Client: The target is a UspA domain-containing protein from a Nitrosopumilales archaeon.

Target sequence: MKPQSFFSRILVCVEDSACANKALIRACDLARRNNSKLFLIYVVYNPTSGSGLGIKLIDRGEFVKMFRDYGKKVLKKASTIATENGVKAIPVMKEGNVATEIIKFAKKERIDLIAIGSRGLSRLPRYILGSISNKIANYAPCQVLVVK

Starting binder: HNLSKKERRELLKRAKLKVLSDYYTFADILEDIAEKMSDGAEKRKAITLAKLTKRQVKEEYKEVMQ

Co-folded model of the target and the binder:
């Protein structure tokens, strides 16, 4: 049996939330059943727009450093959950627009399933959280599992 | 034809408001992270940075809307 349509490469959008943890556990179950490669992605919020518009604001580097440090903790916790569920996952940290970076990674790595919590990314305003899940479901290059 | 002076001013205004919105989002995210921090000094630094950023965004917003 050689078809790649059986979720050979699974991407989980990780966050420190109940929905995101449920999505991760379901992805681990699928990865065990299909002997899949499992990726864990966390996107450090750092939009690339417009710093050259003559608006000078406080040091972005300190924000980004703190967000990266937090993202490392989230990925470490998610990796531990994956190991406890019998899967050695590949942690990935990206930086930029959240939905864009996830979709871009999925295209590049030929991901055939994205798992995301319906209210994952609890560190973002509620409006942005819903929009990100919708953008991924509508624009991802593959199947999307949205876990409530 | 090229954009009018009014149209160019409006596009620049929209771009500036987007940047201000992004920085406000930075500050919100930092506050959420800070609430989960257990370090006293590091937590205070994060909260101070978020507050300062929100104040600067509000000041820049007023200037953009003039």

Consultant: All structures and effects on binding here are a prediction model's estimates, not measurements.

Client: The binder's Phe26, in its first helix, rests against target Tyr45, Asn46, Pro47, Phe63 and Phe67. Does p.Phe26Met disrupt association?

Consultant: No, predicted association is greatly promoted. Met26 keeps those partners except Asn46 and adds target Arg60. A flexible chain probably fits among these aromatics better than a rigid ring. This mutant becomes the parent sequence.

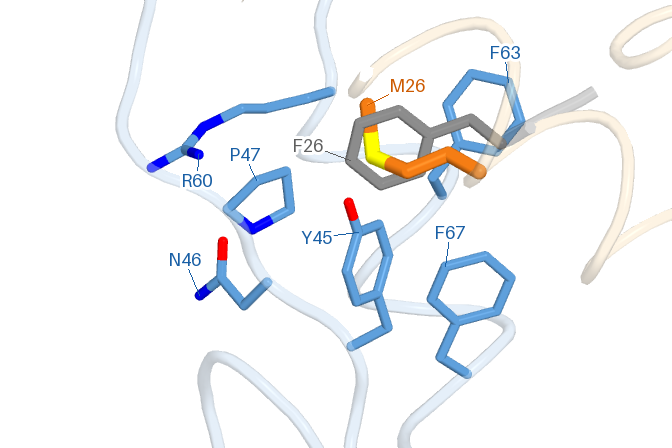
The p.Phe26Met site, old side chain gray and new orange, with target residues including Tyr45, Arg60, Phe63 and Phe67 in blue. Dashes in these pictures mark polar contacts in a single prediction; some don't hold up in repeat predictions, and the text doesn't count them.

Client: Binder Thr25 touches target Tyr45, and Ile29 touches Tyr45 and Phe67. What happens with p.Thr25Ile and p.Ile29Leu?

Consultant: Predicted binding is roughly unchanged. Ile25 adds target Tyr127 and Ile128, and Leu29 adds Leu124, but the broader hydrophobic contact brings no evident gain. The parent sequence stays.

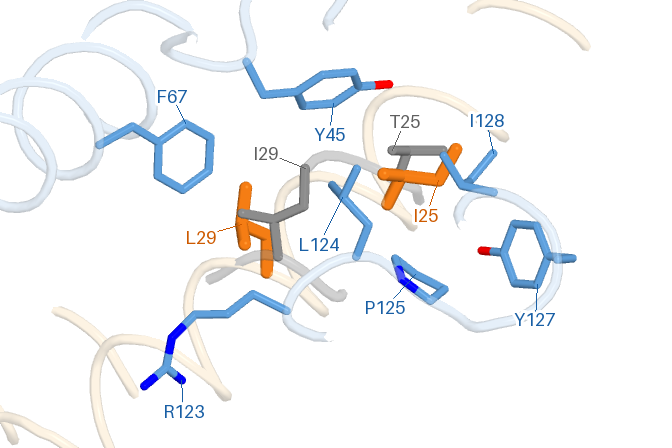
Replacements p.Thr25Ile and p.Ile29Leu with target Tyr45, Phe67, Leu124, Tyr127 and Ile128.

Client: Binder Ile33 lies against target Phe67 and Tyr70. Is p.Ile33Trp favourable?

Consultant: No, it is predicted to be highly unfavourable, and is dropped. Trp33 meets the same two rings, so I suspect this spot suits a compact side chain better than a bulky indole.

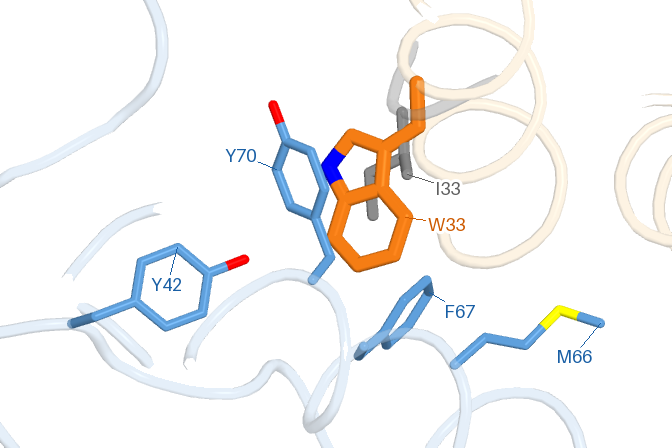
Replacement p.Ile33Trp with target Phe67 and Tyr70.

Client: Binder Asp28 grazes target Pro125. Gln56, in the second helix, touches target Ile58 and hydrogen-bonds to its backbone. Is binding better or worse after p.Asp28Leu and p.Gln56Ile?

Consultant: Better, as modelled. Leu28 settles onto Pro125, while Ile56 stays against Ile58 without the hydrogen bond. Both plausibly match these nonpolar loop residues, though I cannot separate their contributions. Both enter the parent sequence.

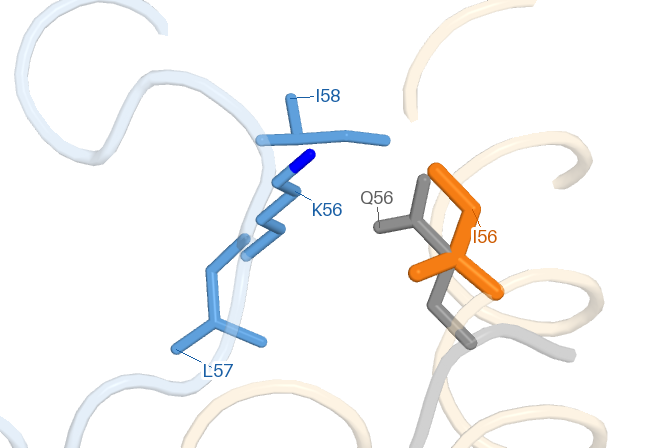
Replacement p.Gln56Ile with target Leu57 and Ile58.

Client: Binder Asp32 only brushes target Arg123. Does p.Asp32Asn make a better or a worse binder?

Consultant: Neither; the prediction stays comparable. Asn32 skims target Glu15 and Arg123, and binder Lys36 gains a salt bridge to Glu15. The charge at 32 seems dispensable, and the parent sequence stands.

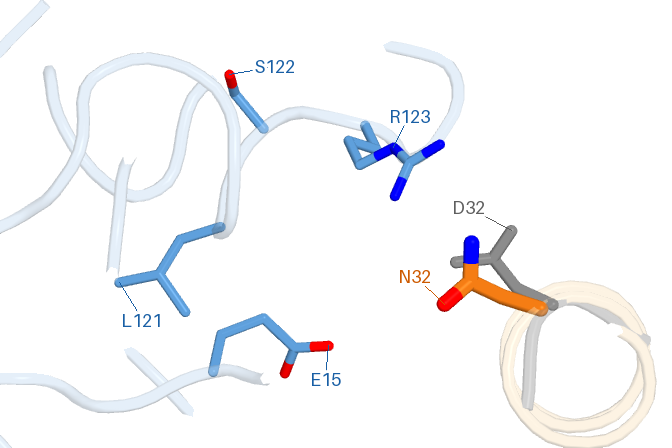
Replacement p.Asp32Asn with target Glu15 and Arg123.

Client: Back to binder Ile33, against target Phe67 and Tyr70. Is binding diminished with p.Ile33Met?

Consultant: Yes, predicted binding is diminished. Met33 retains both partners and adds target Met66, but may fill the space less snugly than compact, branched isoleucine. Ile33 stays.

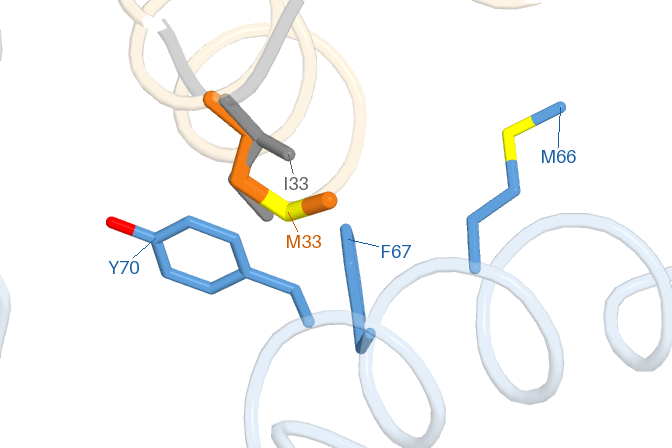
Replacement p.Ile33Met with target Met66, Phe67 and Tyr70.

Client: In the second helix, Lys45 grazes target Met66, and Leu49 contacts target Glu62 and Phe63. Do p.Lys45Asn and p.Leu49Lys disrupt association?

Consultant: No, modelled association is essentially unaffected. Asn45 has no lasting contact. Lys49 keeps leucine's partners, adds Met66 and forms a salt bridge with Glu62, so its long stem may substitute for leucine. Neither is adopted.

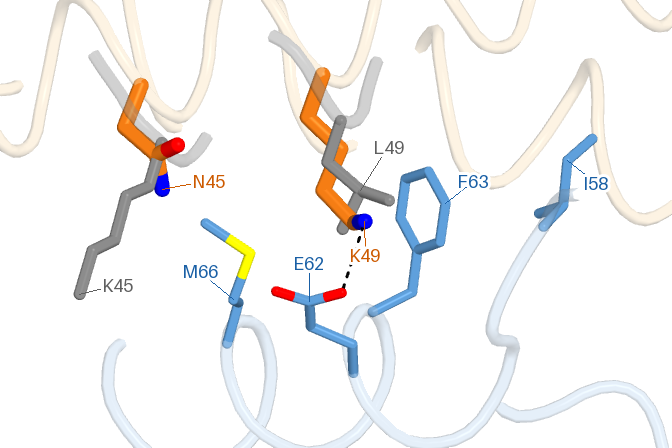
Replacements p.Lys45Asn and p.Leu49Lys with target Glu62, Phe63 and Met66.

Client: Binder Glu60 hardly reaches target Ile55. What happens with p.Glu60Gln?

Consultant: Very little, by prediction. Gln60 only skims target Ile55 and Leu57, so this position is probably too peripheral for its charge to matter. We keep Glu60.

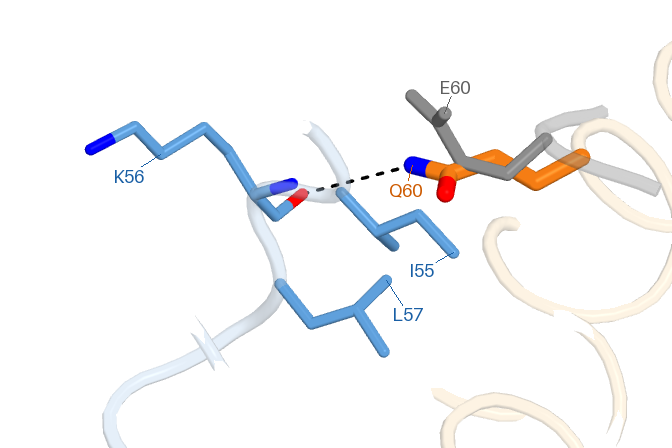
Replacement p.Glu60Gln with target Ile55 and Leu57.

Client: Binder Leu52 leans on target Ile58. Is p.Leu52Val favourable?

Consultant: It is computed to be neutral. The shorter Val52 loses steady contact with the target, suggesting that contact contributes little. The parent sequence is unchanged.

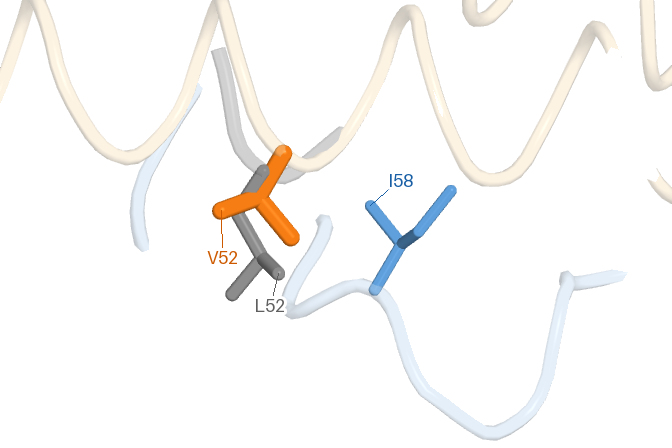
Replacement p.Leu52Val with target Ile58.

Client: Binder Asp22 touches target Pro47 and hydrogen-bonds to Ser49, while Leu30 sits against target Phe63, Met66 and Phe67. Better or worse after p.Asp22Glu and p.Leu30Ala?

Consultant: Better, in the prediction. The longer Glu22 keeps both interactions and gains a salt bridge to target Arg60. Ala30 retains Phe63 and Met66 and might let the helices sit closer. Either could be responsible, and both join the parent sequence.

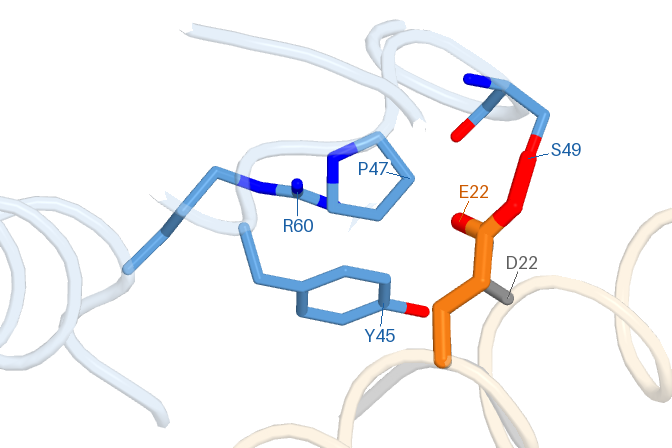
Replacement p.Asp22Glu with target Pro47, Ser49 and Arg60.

Client: Binder Ile29 now contacts target Tyr45, Phe67 and Leu124, and Ala30 contacts Phe63 and Met66. Do p.Ile29Ser and p.Ala30Trp make a better or a worse binder?

Consultant: A much worse one, by prediction, so both are discarded. No reliable bound arrangement emerges, leaving no contacts to interpret. Serine may strip away hydrophobic packing, tryptophan may crowd the target helix, or both.

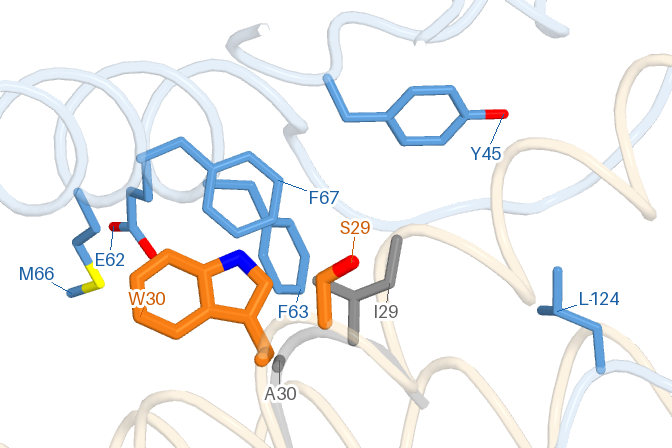
Replacements p.Ile29Ser and p.Ala30Trp with target Tyr45, Phe63, Met66, Phe67 and Leu124.

Client: Binder Ile33 touches target Phe67 and Tyr70, and Lys36 both lies along and hydrogen-bonds to Tyr70. Is binding diminished with p.Ile33Tyr and p.Lys36Thr?

Consultant: Yes, it is expected to be diminished. Tyr33 keeps both partners and hydrogen-bonds to target Tyr42, but Thr36 scarcely reaches Tyr70. The result fits a preference for isoleucine at 33, although losing lysine could also contribute. Neither is kept.

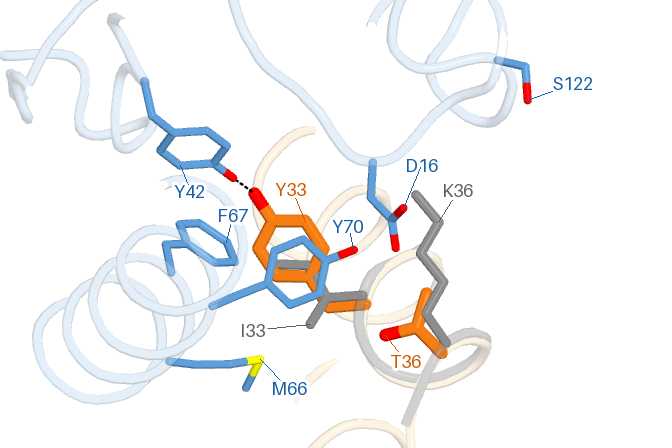
Replacements p.Ile33Tyr and p.Lys36Thr with target Tyr42, Phe67 and Tyr70.

Client: Binder Asp32 now rests on target Arg123. Does p.Asp32Ala disrupt association?

Consultant: No, predicted association is about the same. Ala32 touches target Leu121, while binder Glu31 forms a salt bridge with Arg123 and Glu35 leans against it. Neighbours apparently can compensate here. The parent sequence keeps Asp32.

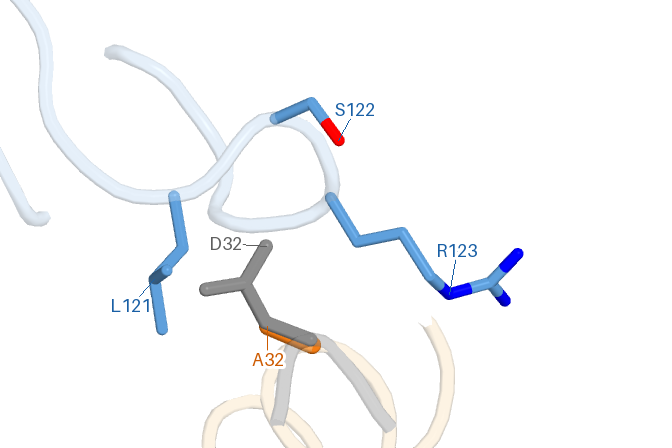
Replacement p.Asp32Ala with target Leu121 and Arg123.

Client: Binder Met26 contacts target Tyr45, Arg60, Phe63 and Phe67, while Glu35 has no stable contact. What happens with p.Met26Ile and p.Glu35Met?

Consultant: Predicted binding gets weaker, so neither is retained. Ile26 has the same partners and Met35 has none, so these contacts don't explain it. Unbranched methionine may fit best at 26, but the replacement at 35 leaves that uncertain.

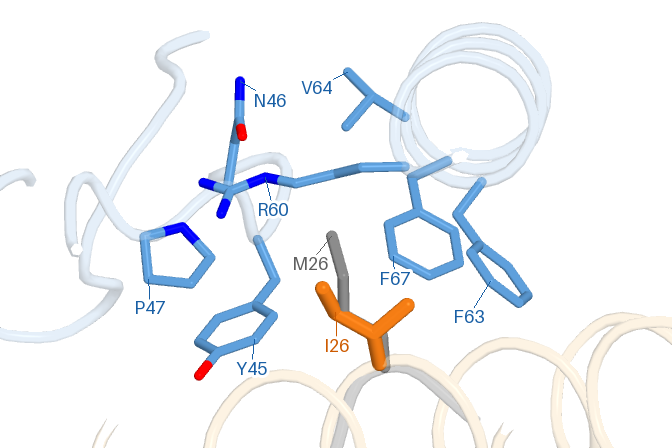
Replacement p.Met26Ile with target Tyr45, Arg60, Phe63 and Phe67.

Client: Binder Tyr23 lies against target Ile55, Ile58 and Arg60, and Ala30 against Phe63 and Met66. Are p.Tyr23Trp and p.Ala30Ile favourable?

Consultant: No, the pair is modelled as strongly unfavourable and is set aside. Trp23 adds target Phe63 and Ile30 adds Phe67. Two larger side chains may overfill the space around Phe63, though neither can be blamed individually.

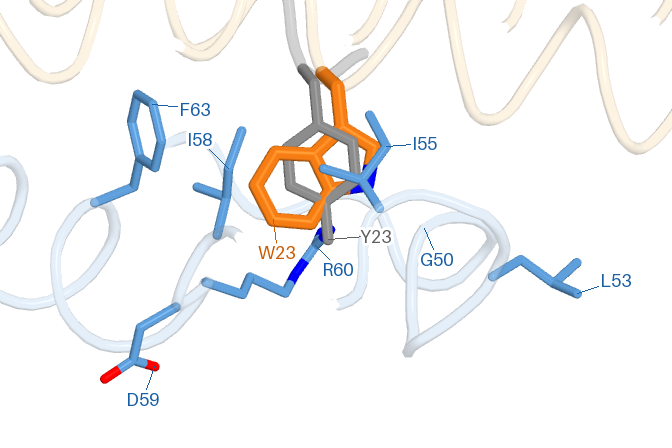
Replacement p.Tyr23Trp with target Ile55, Ile58, Arg60 and Phe63.

Client: Take binder Ile29 again, on target Tyr45, Phe67 and Leu124, and Ala30, on Phe63 and Met66. Better or worse after p.Ile29Gln and p.Ala30Leu?

Consultant: Far worse, the model suggests. Gln29 keeps only Phe67, while Leu30 gains it. Earlier parent sequences tolerated Leu30, so I mainly suspect polar glutamine in a hydrophobic site, without proof. Both are dropped.

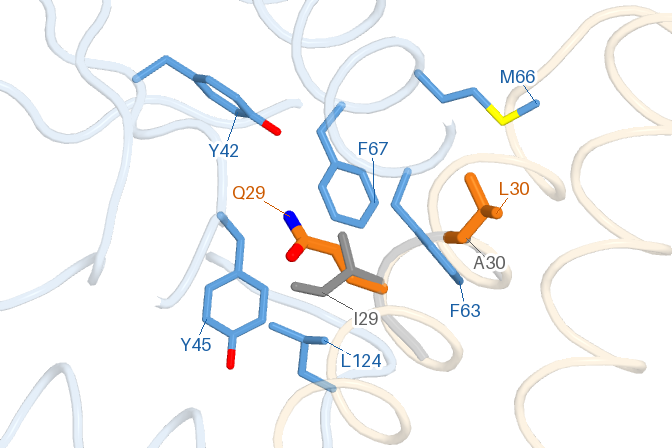
Replacements p.Ile29Gln and p.Ala30Leu with target Tyr45, Phe63, Met66, Phe67 and Leu124.

Client: Binder Leu52 now has no persistent target contact. Does p.Leu52Ala make a better or a worse binder?

Consultant: Neither; it is predicted to be comparable. Ala52 also stays clear of the target. As with valine, size seems unimportant at this edge. The parent sequence stays.

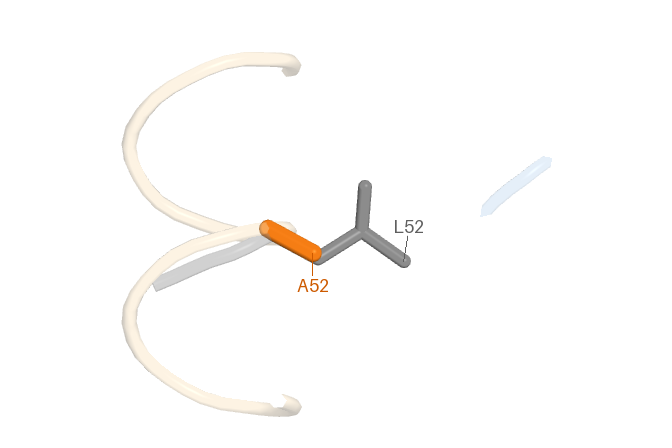
Replacement p.Leu52Ala, with no target residue near enough to draw.

Client: Binder Leu49 touches target Glu62 and Phe63, and Ile56 touches target Leu57 and Ile58. Is binding diminished with p.Leu49Val and p.Ile56Met?

Consultant: Yes, computed binding is diminished. Val49 loses Glu62, while Met56 keeps both partners. Position 49 may need the reach of leucine or lysine, but Met56 could share the cost. Neither is carried forward.

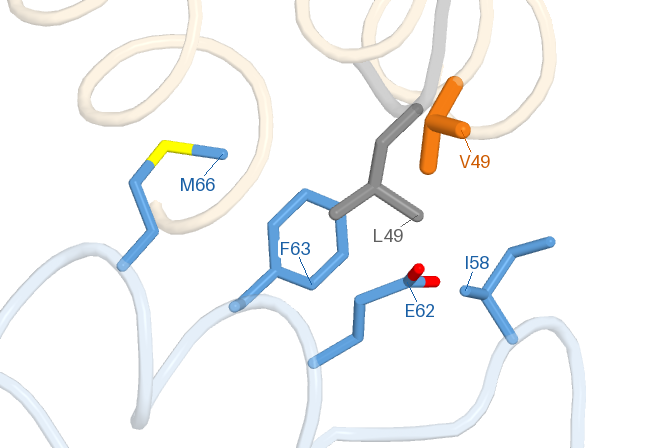
Replacement p.Leu49Val with target Glu62 and Phe63.

Client: Binder Asp32 rests on target Arg123, and Thr53 sits against target Ile58 and Phe63. Do p.Asp32Asn and p.Thr53Glu disrupt association?

Consultant: Yes, predicted association is severely disrupted. Asn32 loses steady contact, while Glu53 keeps threonine's partners and hydrogen-bonds to the Ile58 backbone. Asn32 alone was neutral in an earlier parent sequence, so the likelier cause is a larger, charged residue pressed between hydrophobic groups. Neither is kept.

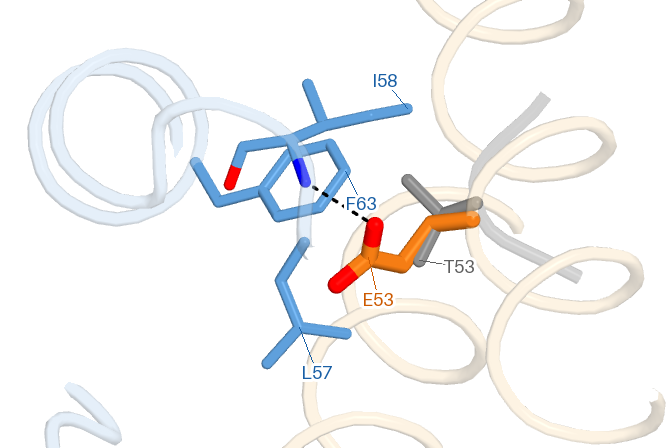
Replacement p.Thr53Glu with target Ile58 and Phe63.

Client: Which design comes out best overall?

Consultant: The one carrying p.Asp22Glu, p.Phe26Met, p.Asp28Leu, p.Leu30Ala and p.Gln56Ile. It is predicted to bind far better than the start, with a confidently modelled interface.

Final binder: HNLSKKERRELLKRAKLKVLSEYYTMALIAEDIAEKMSDGAEKRKAITLAKLTKRIVKEEYKEVMQ

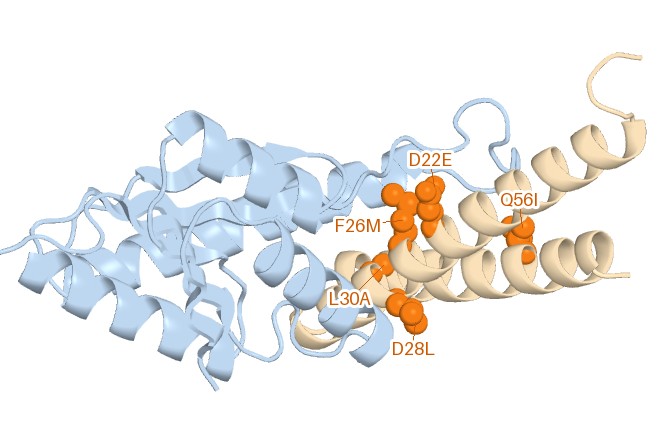
The whole final complex, target pale blue and binder pale orange, with side chains that differ from the start as orange spheres.

Client: What does this target want from a binder?

Consultant: The predictions favour closely fitted hydrophobic side chains against target Tyr45, Phe63, Met66, Phe67 and Tyr70. On the binder, that means flexible methionine at 26, isoleucine or leucine at 29, and isoleucine at 33. The evidence is clearest for 26 and 33, where single replacements isolate the effect.

Paired replacements tentatively favour alanine at 30, glutamate at 22 reaching target Ser49 and Arg60, leucine at 28 on target Pro125, and isoleucine at 56 beside target Ile58. They also support keeping binder Tyr23, Lys36 and Thr53, and a side chain at 49 long enough to reach target Glu62. Binder positions 32, 52 and 60 tolerate the replacements tried.

The predictions argue against larger residues at 33 and, less certainly, against added bulk at 23 and 30, polar residues at 29, and a negative charge at 53. Several mutants gain contacts yet are predicted to bind worse, so fit appears to matter more than touching more of the target.